The target is a methyltransferase from Alphaproteobacteria. Its site spans two helical stretches, one rich in arginine and the other in aromatic residues, along with neighboring strands and loops.

Target sequence: MTLAAPGRDLAVPVGTGRNLALVARHYPKARLVGLDISSEMLRSAEAAIARAGAHERTLLGRADAAAFDPQRLFGEPGFDRVFISYSLSMIPDWERALTQALSVVEPGGALHVADFGQQERLPRWFRGGLRAWLAKFHVTPRAHLFDAGRRAALAHGGAVAEARLYRGYAWAMTISR

The starting design was a 63-residue minibinder that met the site with two helices.

Starting sequence: DDDDDDEEELINEMAKEMAASSSPQIAKVLAEKGFSPSFIKKFLKEFFKYIKFDLRFFALLLQ

Predicted structure:
Amino acid sequence: MTLAAPGRDLAVPVGTGRNLALVARHYPKARLVGLDISSEMLRSAEAAIARAGAHERTLLGRADAAAFDPQRLFGEPGFDRVFISYSLSMIPDWERALTQALSVVEPGGALHVADFGQQERLPRWFRGGLRAWLAKFHVTPRAHLFDAGRRAALAHGGAVAEARLYRGYAWAMTISR
Amino acid sequence: DDDDDDEEELINEMAKEMAASSSPQIAKVLAEKGFSPSFIKKFLKEFFKYIKFDLRFFALLLQ
């Protein structure tokens, strides 16, 4: 048996590949998949994966996170773990991207999300600078992230775990199937 | 134990790369918004602490 490690992992979107490189370290036998709409991001992700020594077990594809077919794009019907990192805040149709990502999680698997929170407990001076920076790139932290996650989990009969991290800088959730 | 040290080193290197690539752009944006050079220096130092925490949290989430 060559699949003793966790199965197939998908990063949506892969961005520069930072998180996928961490996944590669934690699951050294897993087959890894990443998608992004930006060719420039995919090139950066290729470099990051190569540095992590995971090139031969990683597939990268160009796709819209809100509307992709994993079978057509990667030859995989579904994944054991799906990761969305700091991207729902930049996707206009972010609820569709969330439900699409959950739809490709295999039964018994999970969707993991980390994104900007609401800065509810950050010092005022730092929050001011952060918001100025995020506004430049049209980053919209999703105040209803957890509501959307709970609705998605209810539709699939799954469970959701939520966390507000580091004074609201980041919110995280895990939706189990 | 050695895996934990390697992961922390990876996180530190990733954070340094992000700092080097992002600092000029962040500084430009904040300067255009009227923030002082001393504020911008302080902000960047604090901001990259959060980048490190974010990377570390993601690694823990995988465990």

All structures and outcomes here were computed, and no affinity was measured. Each step changed the best design so far and was judged against it.

The first step made L10->V, M18->E and L61->Q. These binder residues had, respectively, grazed target L22, grazed target R18 and packed against target H112. The binder bearing the changes was predicted to bind better, and all three were kept. V10 packed against target R25, while Q61 only brushed target H112 and T174. Binder E18 and D54 both gained salt bridges to target R18, so pairing that positive charge may have helped.

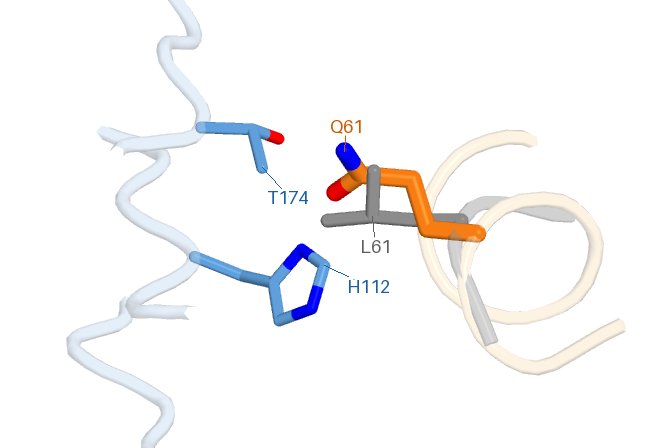
L61->Q beside target H112 and T174, with the old side chain gray, the new one orange and target residues blue. The close-ups each come from a single predicted structure, whose polar contacts are dashed; a bond that most other predictions lack is treated as absent in the text.

Next came F53->L and A59->I in the second helix. F53 had packed against target Y166 and shared a backbone hydrogen bond with it, while A59 barely reached target L22. This variant was predicted to perform better and was carried forward. L53 preserved both interactions, and I59 packed against target L22 and H26. The larger hydrophobic side chain at 59 plausibly filled space that alanine had left empty.

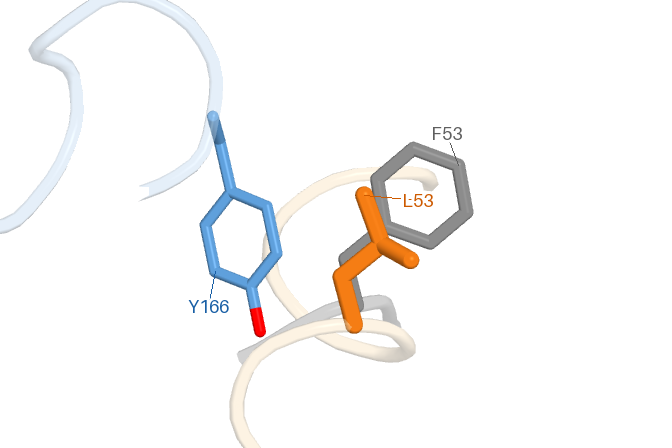
F53->L beside target Y166.

F39->A and L62->Y followed. F39 had rested on target W125 and G129, and L62 on target V23, H26 and Y27, with a backbone hydrogen bond to Y27. The predicted effect was unfavorable, and the pair was dropped. A39 made no lasting contact. Y62 reached target D9, R81 and F83 but gave up H26 and the bond to Y27. Either the lost ring at 39 or the extra bulk at 62 could have been responsible.

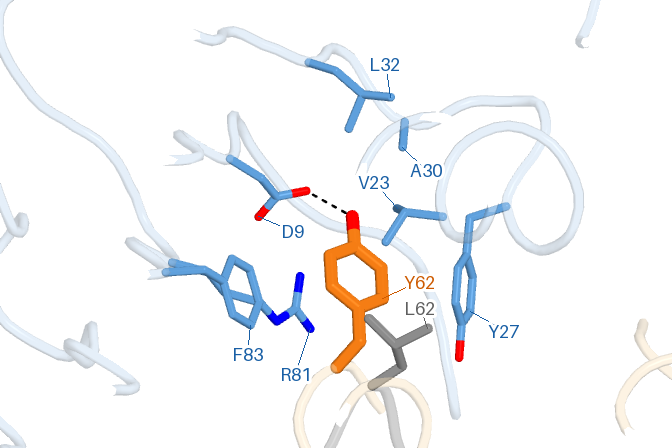
L62->Y among target D9, V23, Y27, R81 and F83.

The next step combined E7->Q and I59->V. Both old residues had packed against target H26, and I59 also against target L22. The prediction was essentially no effect on binding, so the best design so far stood. Q7 only skimmed H26, and V59 kept L22 alone, suggesting that these two contacts with H26 contributed little.

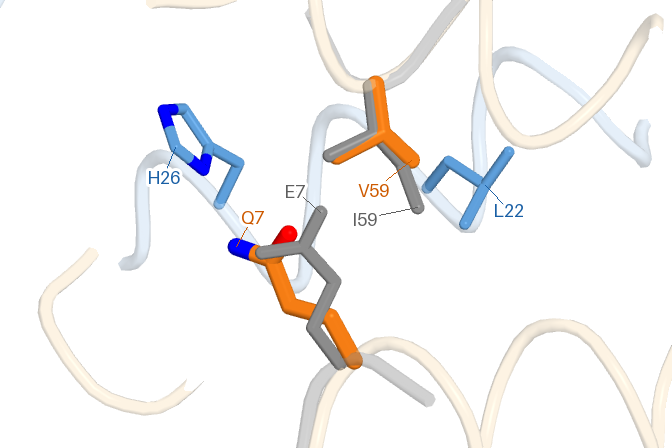
I59->V and E7->Q near target L22 and H26.

E18->G, Y50->L and L62->R were tried together. E18 had paired with target R18, Y50 had nestled among target L122, F126, Y166 and Y169, and L62 lay against target V23, H26 and Y27. The binder bearing them was predicted to bind far worse and was discarded. No reliable complex emerged. Losing a salt bridge, removing a well-surrounded ring and placing a charge on a largely nonpolar patch were all plausible causes.

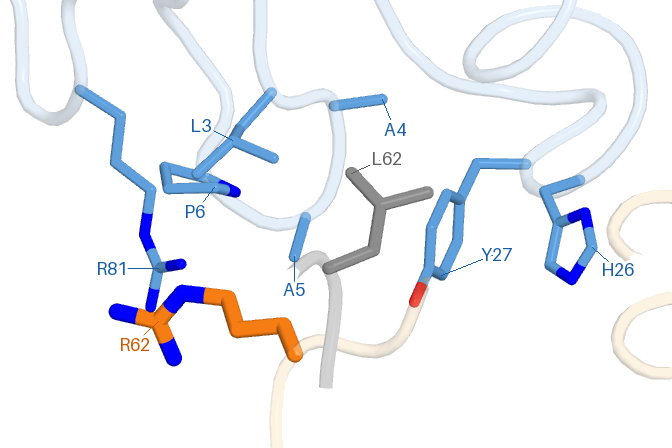
L62->R near target H26, Y27 and R81, with the variant overlaid on the earlier pose.

Another step made K33->I, F43->Y and L62->D. K33 had packed against target A132, F43 against target F126, G129 and L130, and L62 against the patch around target V23. This variant was predicted to perform far worse and was set aside. The binder shifted, and its V10 and M14 lost target R25 and R18. I33 barely met A132, Y43 hydrogen-bonded to the target backbone at F126 and L130, and D62 had no stable partner. Aspartate probably suited the nonpolar patch poorly, though the new hydroxyl at 43 may also have moved the binder.

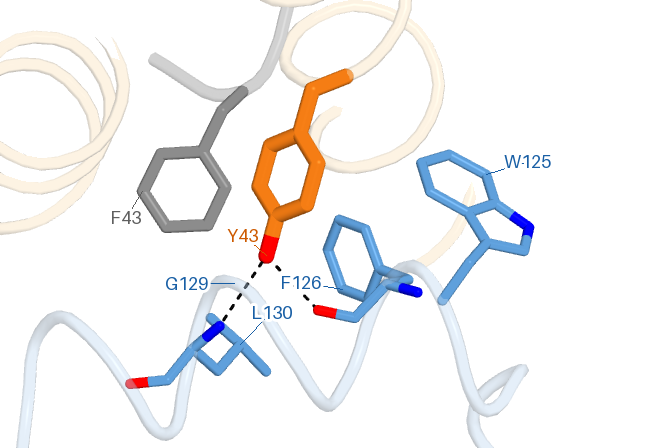
F43->Y beside target W125, F126, G129 and L130.

E17->S, F43->E, D54->I and F57->I came next. E17 had grazed target R51, and F43 had covered target F126, G129 and L130. D54 had a salt bridge to target R18 and a hydrogen bond to target Y86, while F57 lay on target L165 and A172. The predicted effect was strongly unfavorable, and none was kept. The model could not place the binder with confidence. A charge on hydrophobic surface at 43 and the loss of polar bonds at 54 were likely liabilities.

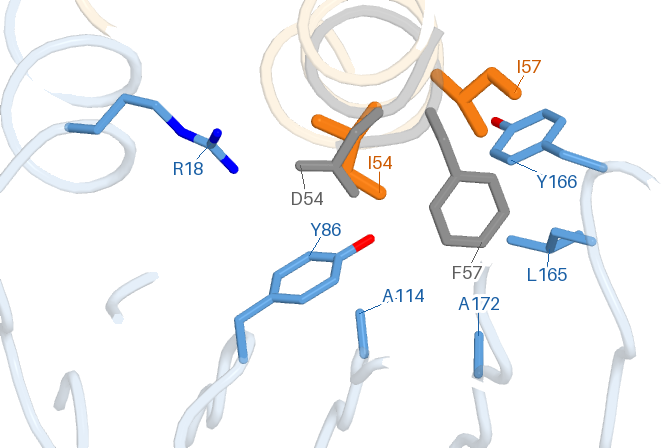
D54->I and F57->I near target R18, Y86, L165 and A172, overlaid on the earlier pose.

The following step paired L30->D with E46->D. L30 had packed against target G129, and E46 along target W125 and F126. The changes were predicted to reduce binding sharply and were rejected. No dependable pose was found. Glycine leaves the surface of a helix open to close packing, which leucine probably exploited better than a charged group could. Aspartate also favors helices less than either residue it replaced.

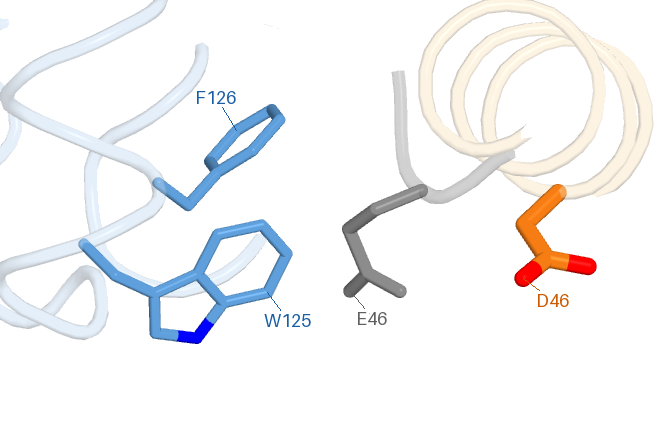
E46->D beside target W125 and F126, overlaid on the earlier pose.

F47->W and F58->Y then altered two rings. F47 had contacted target F126 and Y169, and F58 target N19, L22, V23 and F83. The binder bearing both was predicted to bind about as well as the best design so far, which was retained. Y58 kept the same neighbors. W47 added target W133 and a hydrogen bond to Y169, but binder V29 lost W133, so gain and loss may have canceled.

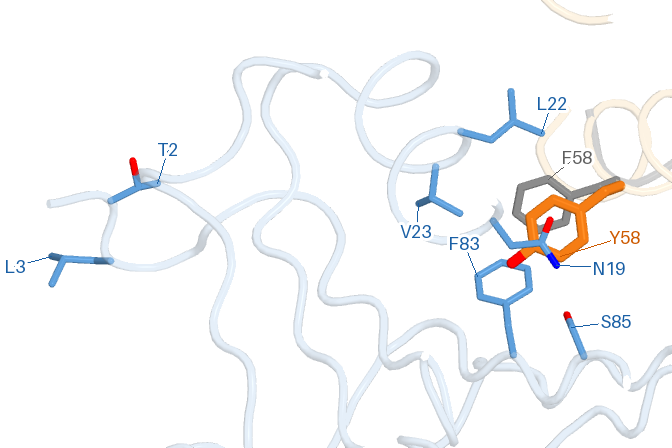
F58->Y among target N19, L22, V23 and F83.

The next set was E46->Y, L53->E, Q61->L and L62->F. The old residues had touched, in order, target W125 and F126, target Y166, the edges of target H112 and T174, and target V23, H26 and Y27. This variant was predicted to perform worse and was not adopted. Y46 and E53 kept their partners, and L61 packed against target F83 and H112. Like tyrosine before it, F62 reached target D9 and R81 while losing H26 and the backbone bond to Y27, hinting that a ring fitted here less well than leucine.

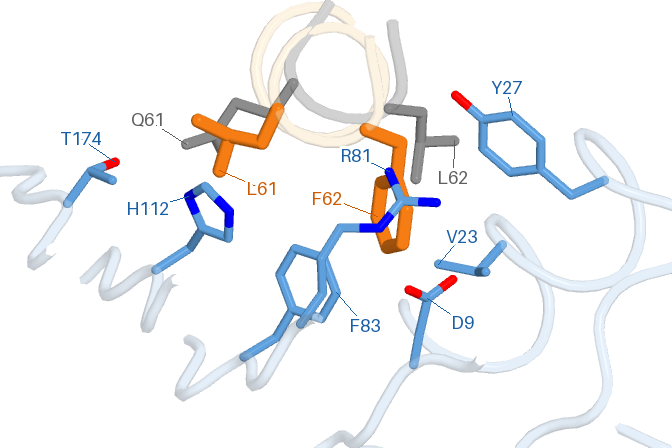
L62->F and Q61->L near target V23, Y27, F83 and H112.

S22->N, Q25->S, F35->W and L55->Y formed another step. S22 and Q25 had no consistent contacts at this stage, F35 in the binder's loop lay on target A132, and L55 lay on target R18. The predicted effect was favorable, and all four were carried forward. N22 packed against target W133, while S25 hydrogen-bonded to it and touched target F137. W35 moved onto target W125 and G129, and Y55 onto target L22. Fuller coverage of the aromatic helix may explain the gain, though no change was tested alone.

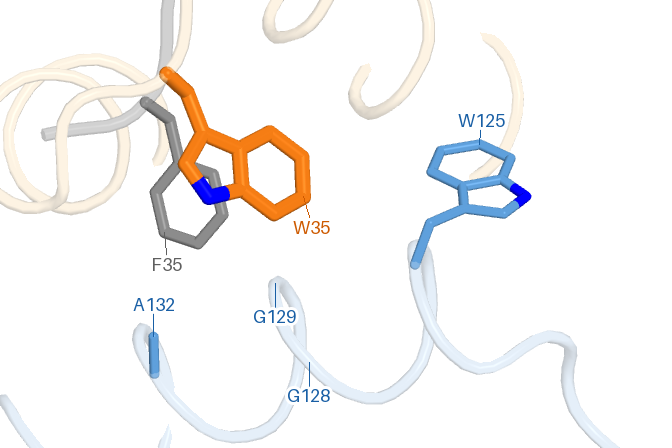
F35->W beside target W125, G129 and A132.

Then came L30->Q, F39->W, I59->Y and Q63->V. L30 had rested on target G129, F39 on target W125 and I59 on target L22, while Q63 grazed target H26. The set was predicted to weaken binding greatly and was dropped. It yielded no trustworthy complex. Leucine had again been removed from position 30, but the larger rings at 39 and 59 could also have crowded the interface.

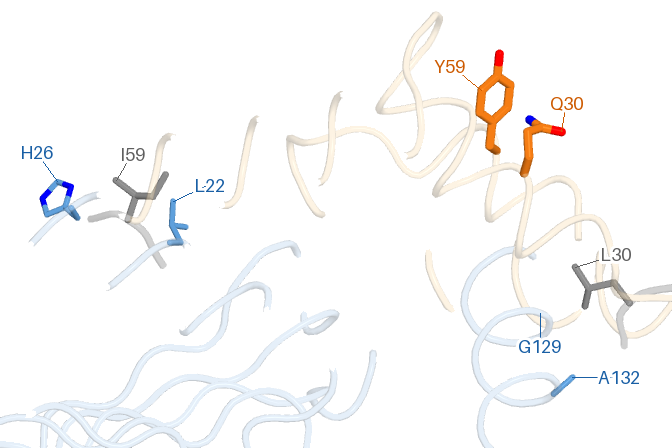
L30->Q and I59->Y near target G129, L22 and H26, overlaid on the earlier pose.

The next step made D6->V, M14->K and F57->V. D6 had no regular partner, M14 packed against target R18 and L22, and F57 against target L165 and A172. The binder bearing these changes was predicted to bind far worse and was discarded. Its placement was unresolved. Lysine at 14 may have been repelled by R18, and valine, branched close to the backbone, may have destabilized the helix at 57.

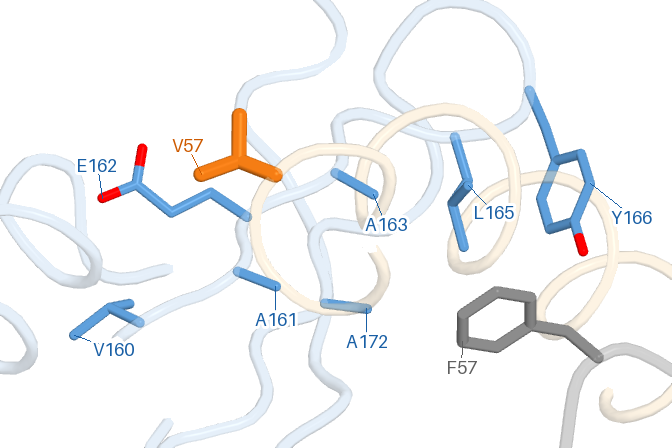
F57->V near target L165, Y166 and A172, overlaid on the earlier pose.

S21->E and F47->L followed. S21 had just reached target R18, and F47 now lay against target W133. This variant was predicted to perform on par with the best design so far and did not replace it. E21 formed a salt bridge with R18, and L47 packed against target F126 and Y169. Position 47 apparently accepted hydrophobic side chains of several sizes, and the added charge pair brought no evident net gain.

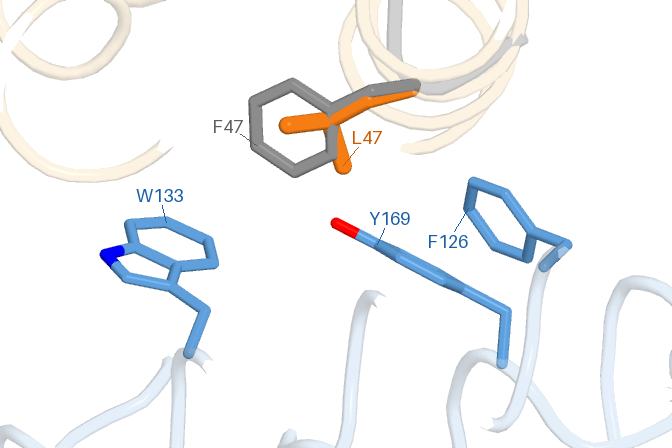
F47->L among target F126, W133 and Y169.

D6->E, V29->E, F43->M and Q61->R were combined next. D6 was free of steady contacts, V29 packed against target A132, W133 and K136, F43 covered target W125, F126, G129 and L130, and Q61 now hydrogen-bonded to target H112. The predicted effect was strongly unfavorable, and the set was rejected. No convincing pose remained. Glutamate probably disturbed the nonpolar packing at 29, and methionine may have substituted poorly for the flat ring at 43.

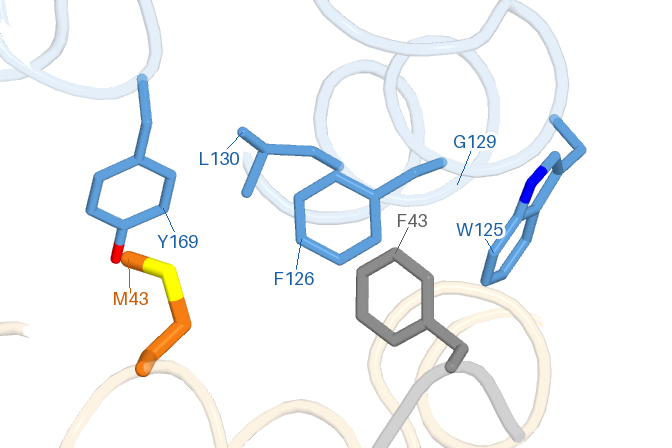
F43->M near target W125, F126, G129 and L130, overlaid on the earlier pose.

Another step brought M14->E, L30->A and Q63->T. M14 had lain on target R18 and L22, L30 on target G129, and Q63 at the edge of target H26. A large loss of binding was predicted, and none was kept. The complex could not be modeled reliably. With both charges now tried at 14, lost hydrophobic packing offered a simpler explanation than repulsion, although alanine's short reach at 30 could equally have mattered.

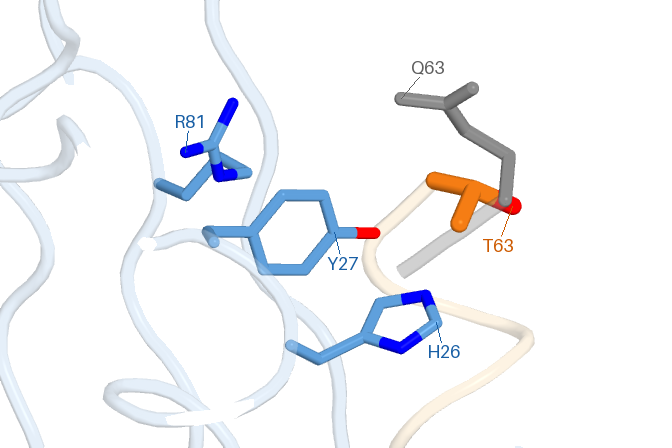
Q63->T near target H26, Y27 and R81.

S21->I, L53->Q and F57->N came next. S21 had grazed target R18, L53 had packed and bonded with target Y166, and F57 had covered target L165 and A172. The binder bearing them was predicted to bind about equally well, and the best design so far stayed. I21 still barely met R18, Q53 kept both interactions, and N57 only brushed target L165 and Y166. The ring at 57 thus seemed dispensable, so its loss alone was unlikely to explain the earlier setbacks.

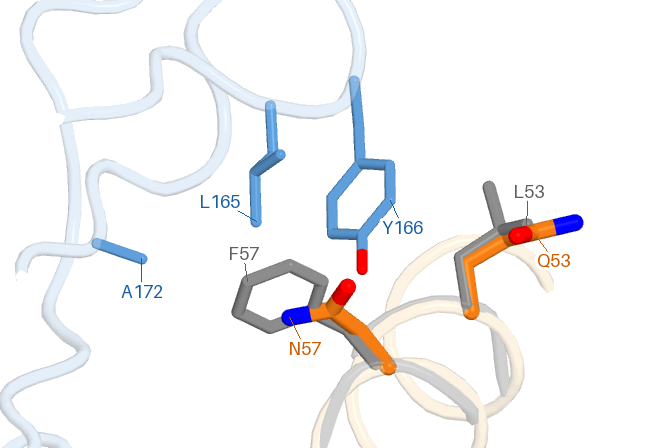
F57->N and L53->Q near target L165, Y166 and A172.

K42->E, L53->H and Y55->F were then tried. K42 had packed against target W125, L53 against target Y166 and Y55 against target L22. This variant was predicted to perform far worse and was set aside. It gave no credible pose, and the earlier contacts did not explain why. The charge reversal at 42 was one untested possibility.

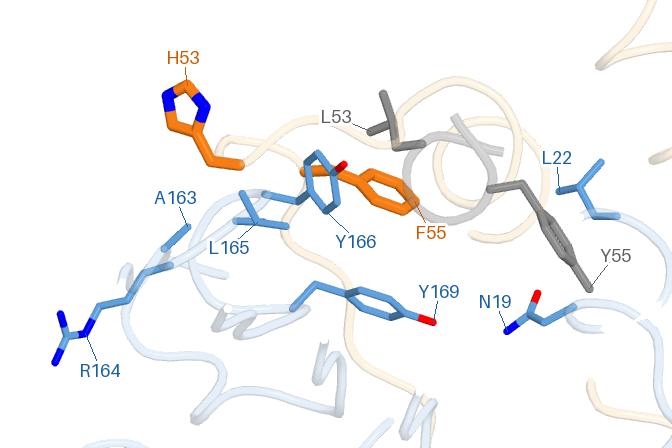
Y55->F and L53->H near target L22 and Y166, overlaid on the earlier pose.

The best design overall carried L10->V, M18->E, S22->N, Q25->S, F35->W, F53->L, L55->Y, A59->I and L61->Q. It was predicted to bind far better than the start, with a confidently modeled interface.

Final sequence: DDDDDDEEEVINEMAKEEAASNSPSIAKVLAEKGWSPSFIKKFLKEFFKYIKLDYRFFILQLQ

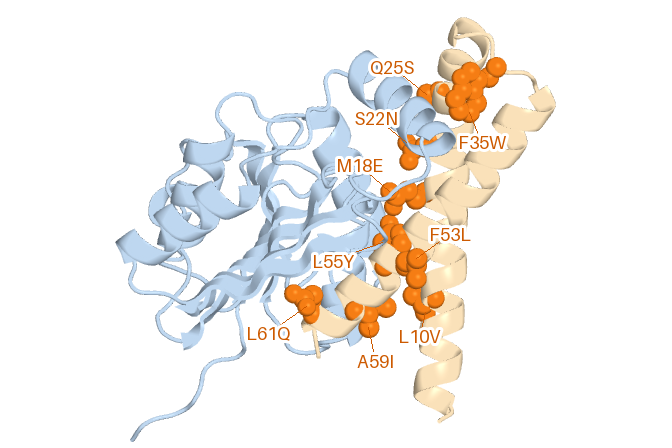
The final complex, with the target pale blue, the binder pale orange and side chains that differ from the start as orange spheres.

The predictions favor a binder that covers both helical stretches with closely fitted, mostly hydrophobic side chains. On the aromatic helix, they favor binder L30 and F43 over target G129, supported by V29, W35 and F39, with small polar N22 and S25 at target W133. On the other stretch, they favor binder M14 against target R18 and L22, a ring at 58, isoleucine or valine at 59, and leucine at 62 against target V23, H26 and Y27. Between the two, the favored design sets Y50 among the target's aromatic residues, pairs E46 with target R167, and hydrogen-bonds D54 and Q61 to target Y86 and H112. An acidic residue near target R18 may also help.

Binder positions 21, 47, 53 and 57 appeared more tolerant, each accepting some substitution with no predicted loss. The predictions argue most consistently against replacing M14, L30, F43 or L62, especially with charged residues, and against a ring at 62. Because changes always came in groups, these preferences remain inferences from recurring patterns.